# Fitting a helical minibinder to ribonuclease VapC

How does a small protein grip a surface where greasy side chains lie among charged and polar ones? Covering the greasy ones releases water, which favors binding, but any polar group buried along the way needs a new partner, and every side chain must fit the space available. That is the problem posed by this site on ribonuclease VapC, built from helices and neighboring loops.

Target sequence: MKALLDVNVLIALLDLNHVHHAKAMKWFQNNLNLGWATCPITENGCIRILSQPKYSNQLSISDAVQRLRTLVASPFYEFVPDGVSLHDSAAVNVSLLSGHRQLTDVYLLALAVNHNMRLATFDGGIPLAPVVGASQSNLVVI

Starting binder, 65 residues: MSLKEAYLKAYANALESAKGSKEEMKYFDEYQKVFIEPIKEKLSPEEFKEVLKEKDRIEAEAKKQ

The predicted pose of the binder on its target:
């Protein structure tokens, strides 16, 4: 099953000095042939975080984009446009959200479900219940 | 895209980044090992010959700058 990479996994792959870089790269290498994906929210979020002055391994926007270009130059890669919404009760049951901090994770899981993908994350606490049709098969914790 | 196209695109991106800094070169050295070399291992002998020719062309074009 193809993996939609969450923002923090994407950051860890693109930053050589990230605390989880080696773990992310090892996982990615072992899962390369299953395929992987990004979406506008993960790409934009990744570039924004990597380019912030407060980021310890700060990159220019141009350098962050160039690293992303290299990552996506693969026959195993898929770009996923934003095709789900938190306002759509067929995708997300917002009554099951426990707070604002879950919103991006729930959105990305819903997007992964919609594309028959698994969300790749470092976070074992992402809730399945708010996302209509999600199961453990839609989540991989690195 | 095909395996050959993906390999060549990743290689051209590596050359462009190598103009930037030592940090970009270190990134591309590791990136080639993890992301690009597995693609190379799946190329047929004929595809690999084509890749080598096109790499030579890409390198020659970069030197004109």
């Amino acid at each position: 099953m193809k993996a939609l990479l969450d923002v923090n996994v994407l950051i860890a792959l693109l930053d050589l000095n990230h605390v989880h870089h080696a773990k992310a790269m090892k996982w990615f290498q072992n899962n390369l042939n299953l395929g992987w994906a990004t979406c506008p929210i993960t790409e934009n979020g990744c570039i924004r975080i990597l380019s912030q002055p407060k980021y310890s391994n700060q990159l220019s926007i141009s350098d962050a984009v160039q690293r992303l270009r290299t990552l996506v130059a693969s026959p195993f890669y898929e770009f996923v446009p934003d095709g789900v919404s938190l306002h759509d009760s067929a995708a997300v049951n917002v009554s099951l959200l426990s707070g604002h901090r879950q919103l991006t994770d729930v959105y990305l899981l819903a997007l992964a479900v919609n594309h028959n993908m698994r969300l790749a994350t470092f976070d074992g606490g992402i809730p399945l219940a708010p996302v209509v049709g999600a199961s453990q098969s839609n989540l991989v914790v690195i | 895209m095909s395996l050959k196209e993906a390999y060549l695109k990743a290689y051209a991106n590596a050359l462009e980044s190598a103009k930037g800094s030592k940090e970009e070169m270190k990134y591309f050295d590791e990136y080639q090992k993890v992301f690009i070399e597995p693609i190379k291992e799946k190329l047929s002998p004929e595809e690999f010959k084509e890749v080598l020719k096109e790499k030579d062309r890409i390198e020659a074009e970069a030197k004109k700058q």

Every structure and outcome here is a prediction from a model, and none has been checked by experiment. Each mutant carries one or two swaps in the binder and is compared with the reference, the best design so far. We begin with the starting binder, which the model cannot place on the target with confidence.

## 1. F28N and E30F

Are F28N and E30F, both in the binder's second helix, likely to harm binding?

Result: Yes, they are predicted to be harmful. The pair removes an aromatic ring at one position and puts one in place of an acid at another. Neither design has a trustworthy placement, so contacts cannot explain the loss. We keep the starting binder.

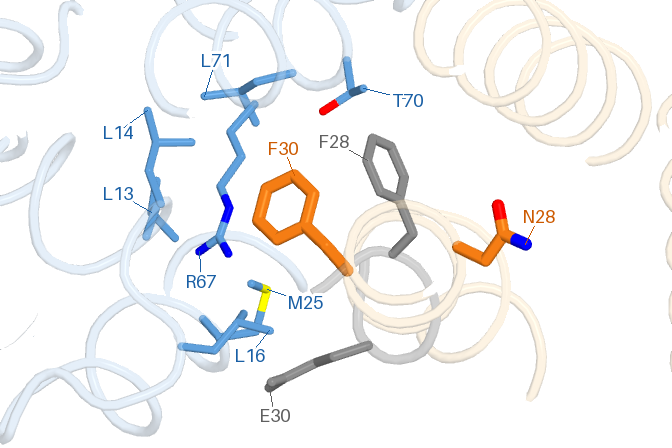
Binder swaps F28N and E30F with target L13, L14, L16, M25, R67, T70 and L71, showing old side chains in gray, new ones in orange and target residues in blue. In every panel, a dashed line is a polar contact in that particular model; the description keeps to bonds found in a majority of the models.

## 2. E23I

Is the mutant with E23I, in the second helix, a poorer binder than the reference?

Result: No, it is predicted to be a far better one. The model now settles on a binding position, in which I23 only grazes target L16 and R67. So light a touch hardly explains the gain. Perhaps removing a charge beside the target's leucine lets the rest of the helix seat itself. E23I is carried forward, and this mutant becomes the reference.

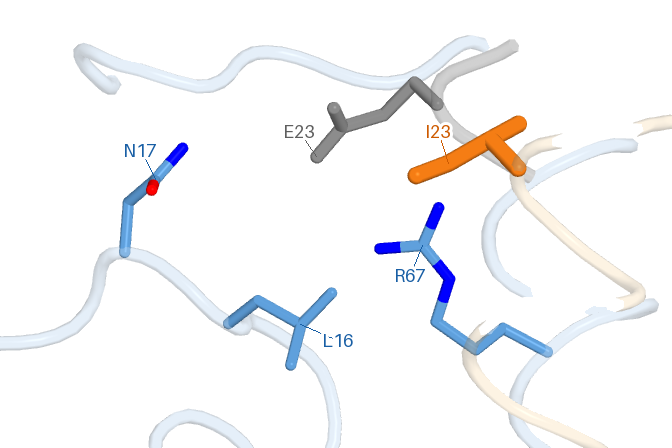
Binder swap E23I with target L16, N17 and R67.

## 3. E30L

Does E30L, in the second helix, make the binder stickier?

Result: No, it is modelled as about equally sticky. Binder E30 hydrogen-bonds to target H21 and rests against both H21 and M25. Leucine gives up that bond and lies against target L16 and M25, while binder E37 gains a hydrogen bond to target Q29. The gains and losses appear to cancel, and E30 stays.

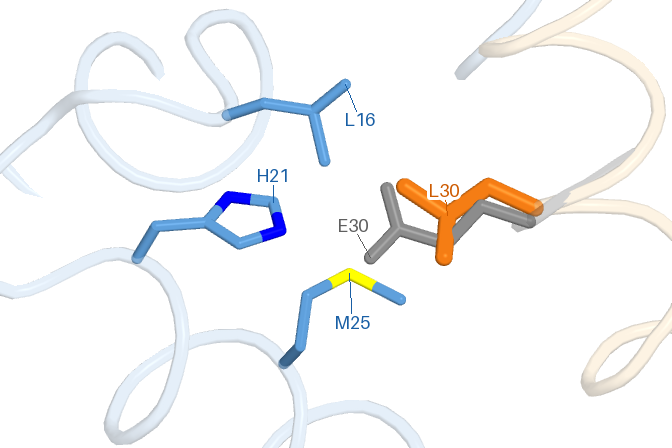
Binder swap E30L with target L16, H21 and M25.

## 4. A14Q and E24Q

Are A14Q in the first helix and E24Q in the second likely to harm binding?

Result: Yes, the predicted harm is large. Binder A14 just brushes target A73, whereas Q14 presses against T70 and A73 and hydrogen-bonds to the A73 backbone. Binder E24 forms a salt bridge with target R67, which Q24 trades for a hydrogen bond to D63 and contact with Q66.

Meanwhile, binder Y7 leaves target P75, and binder Y27 loses its contact with target D15 and its bond to the L16 backbone. New local bonds may be coming at the expense of the wider fit, though this pair cannot tell us which swap is responsible. Neither is kept.

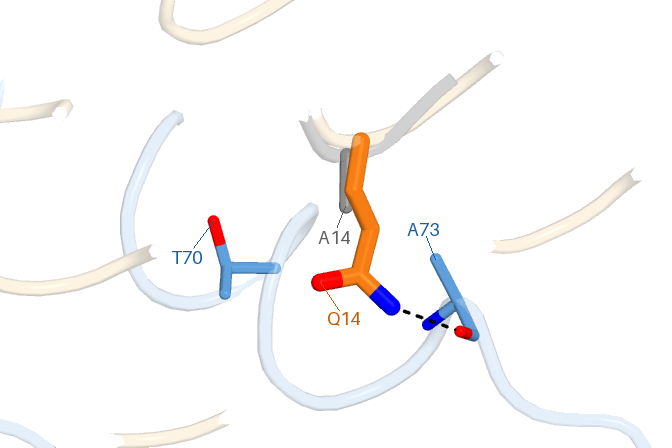
Binder swap A14Q with target T70 and A73.

## 5. Y7F and S17A

Is the mutant with Y7F and S17A, both in the first helix, a poorer binder than the reference?

Result: No, the two are predicted to be roughly equivalent. Each swap removes a hydroxyl. Binder F7 sits against target P75 just as tyrosine does, suggesting that the ring is what matters there. A backbone hydrogen bond between binder S17 and target Q66 gives way to a faint touch from A17.

Elsewhere, binder A6 reaches target P75 and binder Q32 bonds to the target's A73 backbone, but binder V34 loses target F28. The reference stands.

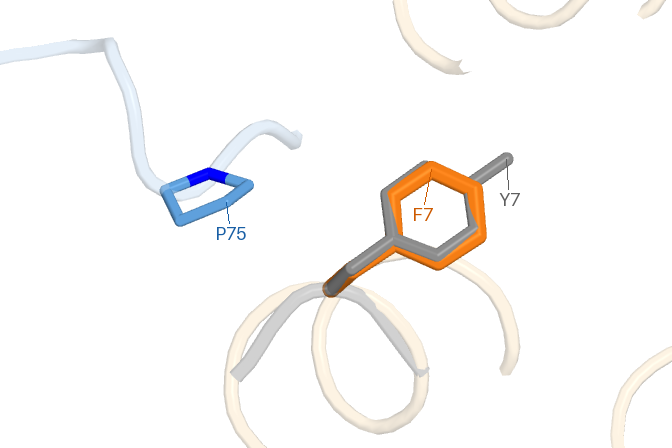
Binder swap Y7F with target P75.

## 6. A14I and Y27W

Do A14I in the first helix and Y27W in the second make the binder stickier?

Result: No, it is predicted to be much less sticky. Binder Y27 nestles among target L14, D15, L16 and R67, hydrogen-bonding to R67 and the L16 backbone. Tryptophan contacts target L14, L16, T70 and L71 but makes neither bond. Binder I14 leans on target T70, replacing alanine's light touch on A73.

Binder Y7 again loses target P75, and binder Y31 loses its bond to the target's L13 backbone. Added bulk at either position could be displacing the helices. Both swaps are dropped.

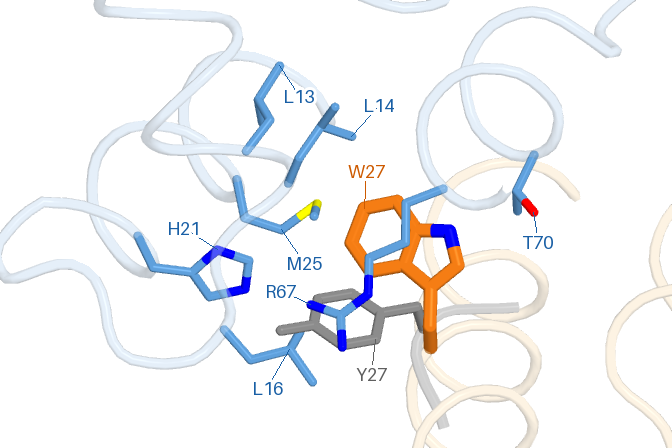
Binder swap Y27W with target L13, L14, L16, H21, M25, R67 and T70.

## 7. Y7L and V34Y

Are Y7L in the first helix and V34Y in the second likely to harm binding?

Result: Yes, they are expected to be very harmful. In the reference, binder Y7 covers target P75, and binder V34 fits against target F28 and Q29. The mutant can no longer be placed reliably. Leucine lacks the flat face that suits a proline ring, and tyrosine may be too large for valine's space, but we cannot separate these possibilities. We keep neither swap.

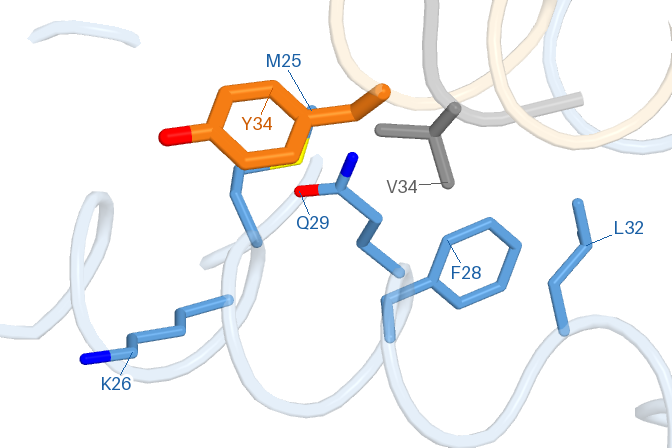
Binder swap V34Y with target M25, K26, F28, Q29 and L32.

## 8. A14Q

Is the mutant with only A14Q, in the first helix, a poorer binder than the reference?

Result: Yes, it is predicted to be far poorer. Where alanine only skims target A73, glutamine contacts T70 and A73 and bonds to the T70 backbone. As in mutant 4, binder Y7 loses target P75, and binder Y27 loses target D15 and its bond to L16. Binder E24 also ends up near target D63, acid beside acid.

A14Q is therefore enough to cause a large loss by itself. Both larger residues tried here, polar and nonpolar, accompany the loss of the P75 contact, which suggests that the helix needs a small side chain to lie close. A14 stays.

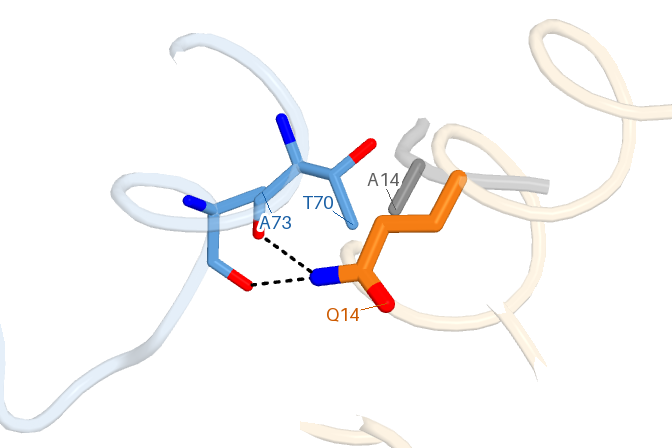
Binder swap A14Q with target T70 and A73.

## 9. A18Q

Does A18Q, a turn further along the first helix, make the binder stickier?

Result: No, the model makes it far less sticky. Binder A18 makes only glancing contact with target Q66, yet with glutamine there the binding position becomes uncertain. A light contact need not mean spare room, and this may be another spot where small size matters. We keep the alanine.

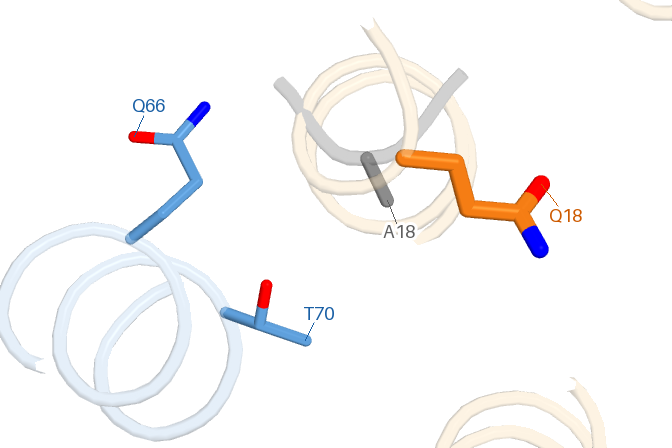
Binder swap A18Q with target Q66 and T70.

## 10. Q32F

Is Q32F, in the second helix, likely to harm binding?

Result: Yes, severe harm is predicted. Binder Q32 lies just within reach of target A73. Phenylalanine might seem a natural partner for alanine, but the model finds no dependable arrangement for this mutant. A rigid ring may fit poorly where a flexible amide is tolerated, although there are no new contacts to confirm that. Q32 stays.

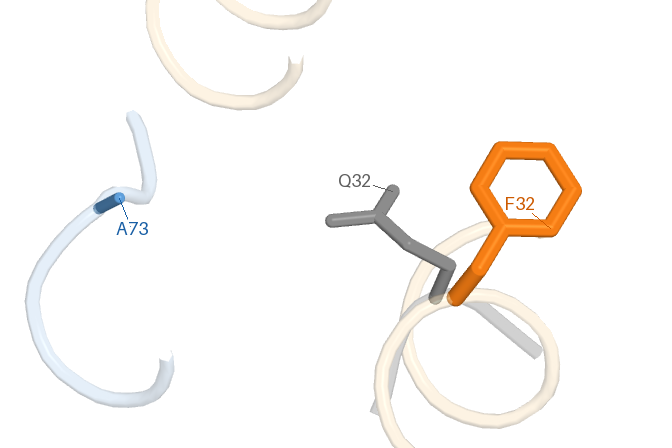
Binder swap Q32F with target A73.

## 11. Y27D and I39M

Is the mutant with Y27D and I39M, both in the second helix, a poorer binder than the reference?

Result: Yes, it is computed to be much poorer, and its placement is uncertain. Aspartate is too short to reproduce the way binder Y27 covers target L14, L16 and R67, and it brings a negative charge toward target D15. Methionine replaces the branched I39, which rests on target F76, with a more flexible chain.

Both replacements for Y27 have now appeared in much weaker predicted binders. That hints at a need for tyrosine's ring and hydroxyl together, but each came with a second swap. The reference is unchanged.

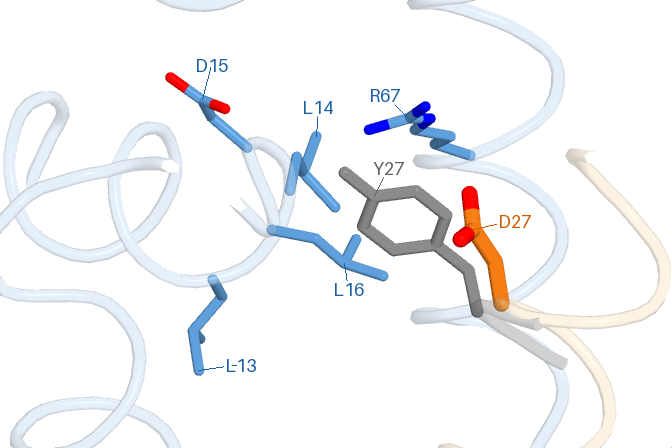
Binder swap Y27D with target L13, L14, D15, L16 and R67.

## 12. A18E and F35W

Do A18E in the first helix and F35W in the second make the binder stickier?

Result: No, it is expected to be far less sticky, with no reliable position on the target. Binder F35 occupies a largely nonpolar hollow formed by target F28, L32, W36, L71, A73 and S74, where tryptophan could be too bulky. However, glutamate also lengthens binder A18 beside target Q66, as glutamine does in mutant 9, and that alone might account for the loss. Neither swap is kept.

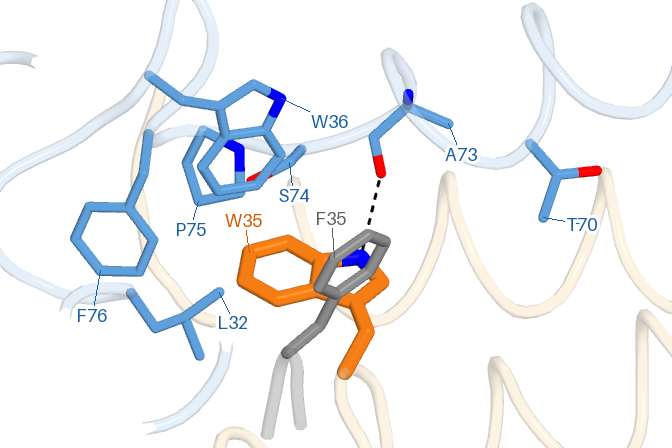
Binder swap F35W with target L32, W36, T70, A73, S74, P75 and F76.

## 13. V34Q

Is V34Q, in the second helix, likely to harm binding?

Result: Yes, it is predicted to be harmful, though less so than the last several mutants. Binder V34 touches target F28 and Q29. Glutamine hydrogen-bonds to Q29 and reaches M25, but abandons F28. The new bond apparently does not repay the loss of a compact, nonpolar side chain, a reading that also fits the V34Y pair. Valine stays.

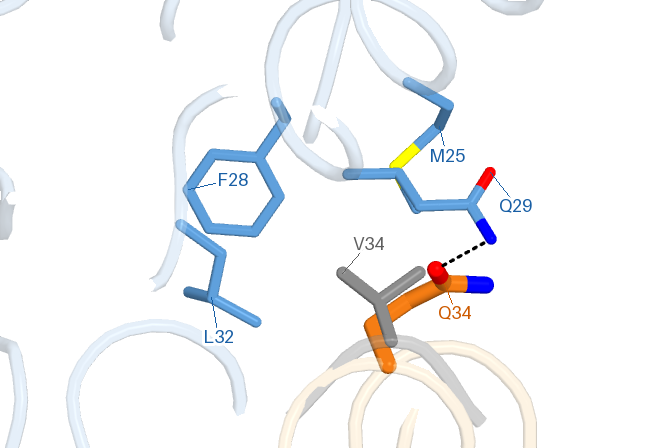
Binder swap V34Q with target M25, F28, Q29 and L32.

## 14. Y7E

Is the mutant with Y7E, in the first helix, a poorer binder than the reference?

Result: Yes, far poorer by prediction. With an acid replacing the ring that covers target P75, the model loses confidence in where the binder sits. Phenylalanine is tolerated here, while the leucine and glutamate mutants both fare badly. Only glutamate is tested alone, but the pattern suggests that this proline favors an aromatic partner. Y7 stays.

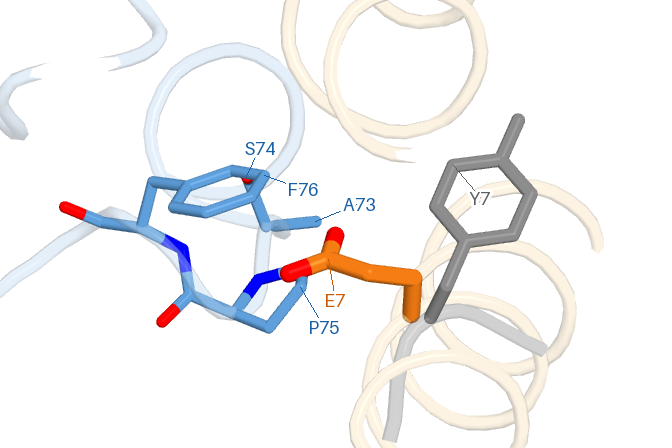
Binder swap Y7E, laid onto the reference's pose, with target A73, S74, P75 and F76.

## 15. E24W and P38T

Do E24W and P38T, both in the second helix, make the binder stickier?

Result: Yes, it is predicted to be stickier. Binder W24 gives up glutamate's salt bridge with target R67, instead hydrogen-bonding to D63 and lying against Q66. Binder T38 keeps proline's neighbors, target L32, N33 and F76, while restoring a backbone NH that may steady the helix.

Binder E30 gains contact with target L16, and binder K42 with target N33. Binder Y27 slips away from target L14 and D15, and binder F35 from target W36. Since neither swap is tested alone, the credit belongs to the pair. Both are carried forward into the new reference.

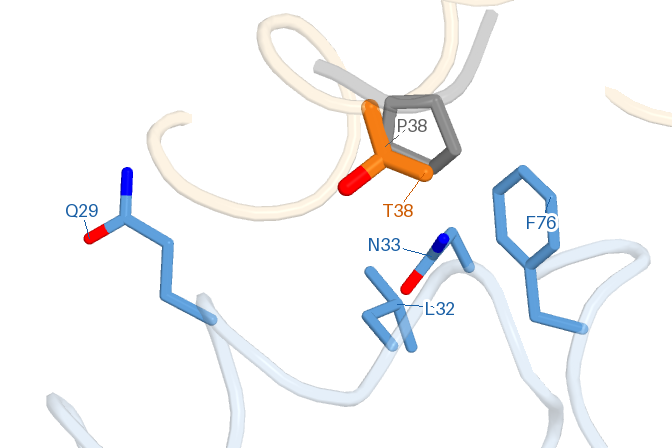
Binder swap P38T with target Q29, L32, N33 and F76.

## 16. E37M

Is E37M, in the second helix, likely to harm binding?

Result: No, it is predicted to be about neutral. Binder E37 scarcely reaches target Q29, and methionine makes fuller contact with it. Covering this polar side chain seems to earn little, so E37 stays.

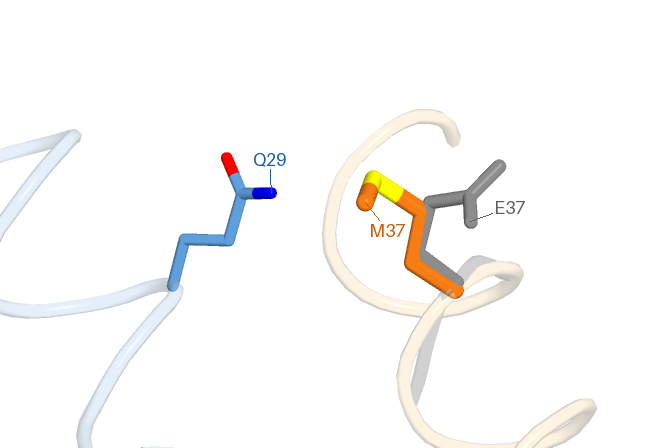
Binder swap E37M with target Q29.

## What this target wants from a binder

The best design is mutant 15, carrying E23I, E24W and P38T. It has a confidently modelled interface and is predicted to bind far better than the starting binder.

Final binder: MSLKEAYLKAYANALESAKGSKIWMKYFDEYQKVFIETIKEKLSPEEFKEVLKEKDRIEAEAKKQ

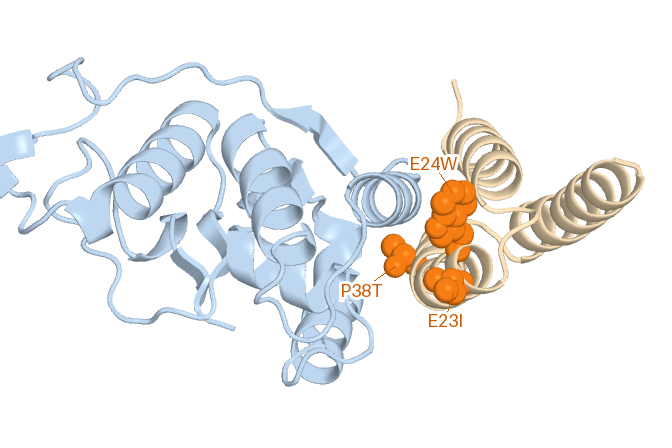
The whole final complex, with the target in pale blue, the binder in pale orange and the side chains that differ from the start as orange spheres.

The second helix carries most of the interface, and the predictions favor a nonpolar center there. Binder F35 sits among target F28, L32 and L71, compact V34 lies against target F28, and T38 and I39 meet target F76. Beside these, tyrosines combine packing with hydrogen bonding: binder Y27 bonds to target R67 and the L16 backbone, and binder Y31 to the target's L13 backbone. Isoleucine is favored over glutamate at binder position 23, and W24 and T38 are favored as a pair.

On the first helix, the predictions favor an aromatic ring at position 7 for target P75, with binder L3 alongside, and small alanines at 14 and 18. They are fairly indifferent to the nonpolar swaps tried singly at binder positions 30 and 37.

They argue against enlarging the binder's A14 or A18, putting an acid at 7, phenylalanine at 32 or glutamine at 34, and, less certainly, replacing Y27. At this site, a new hydrogen bond can be a poor bargain when it disturbs the fit around it.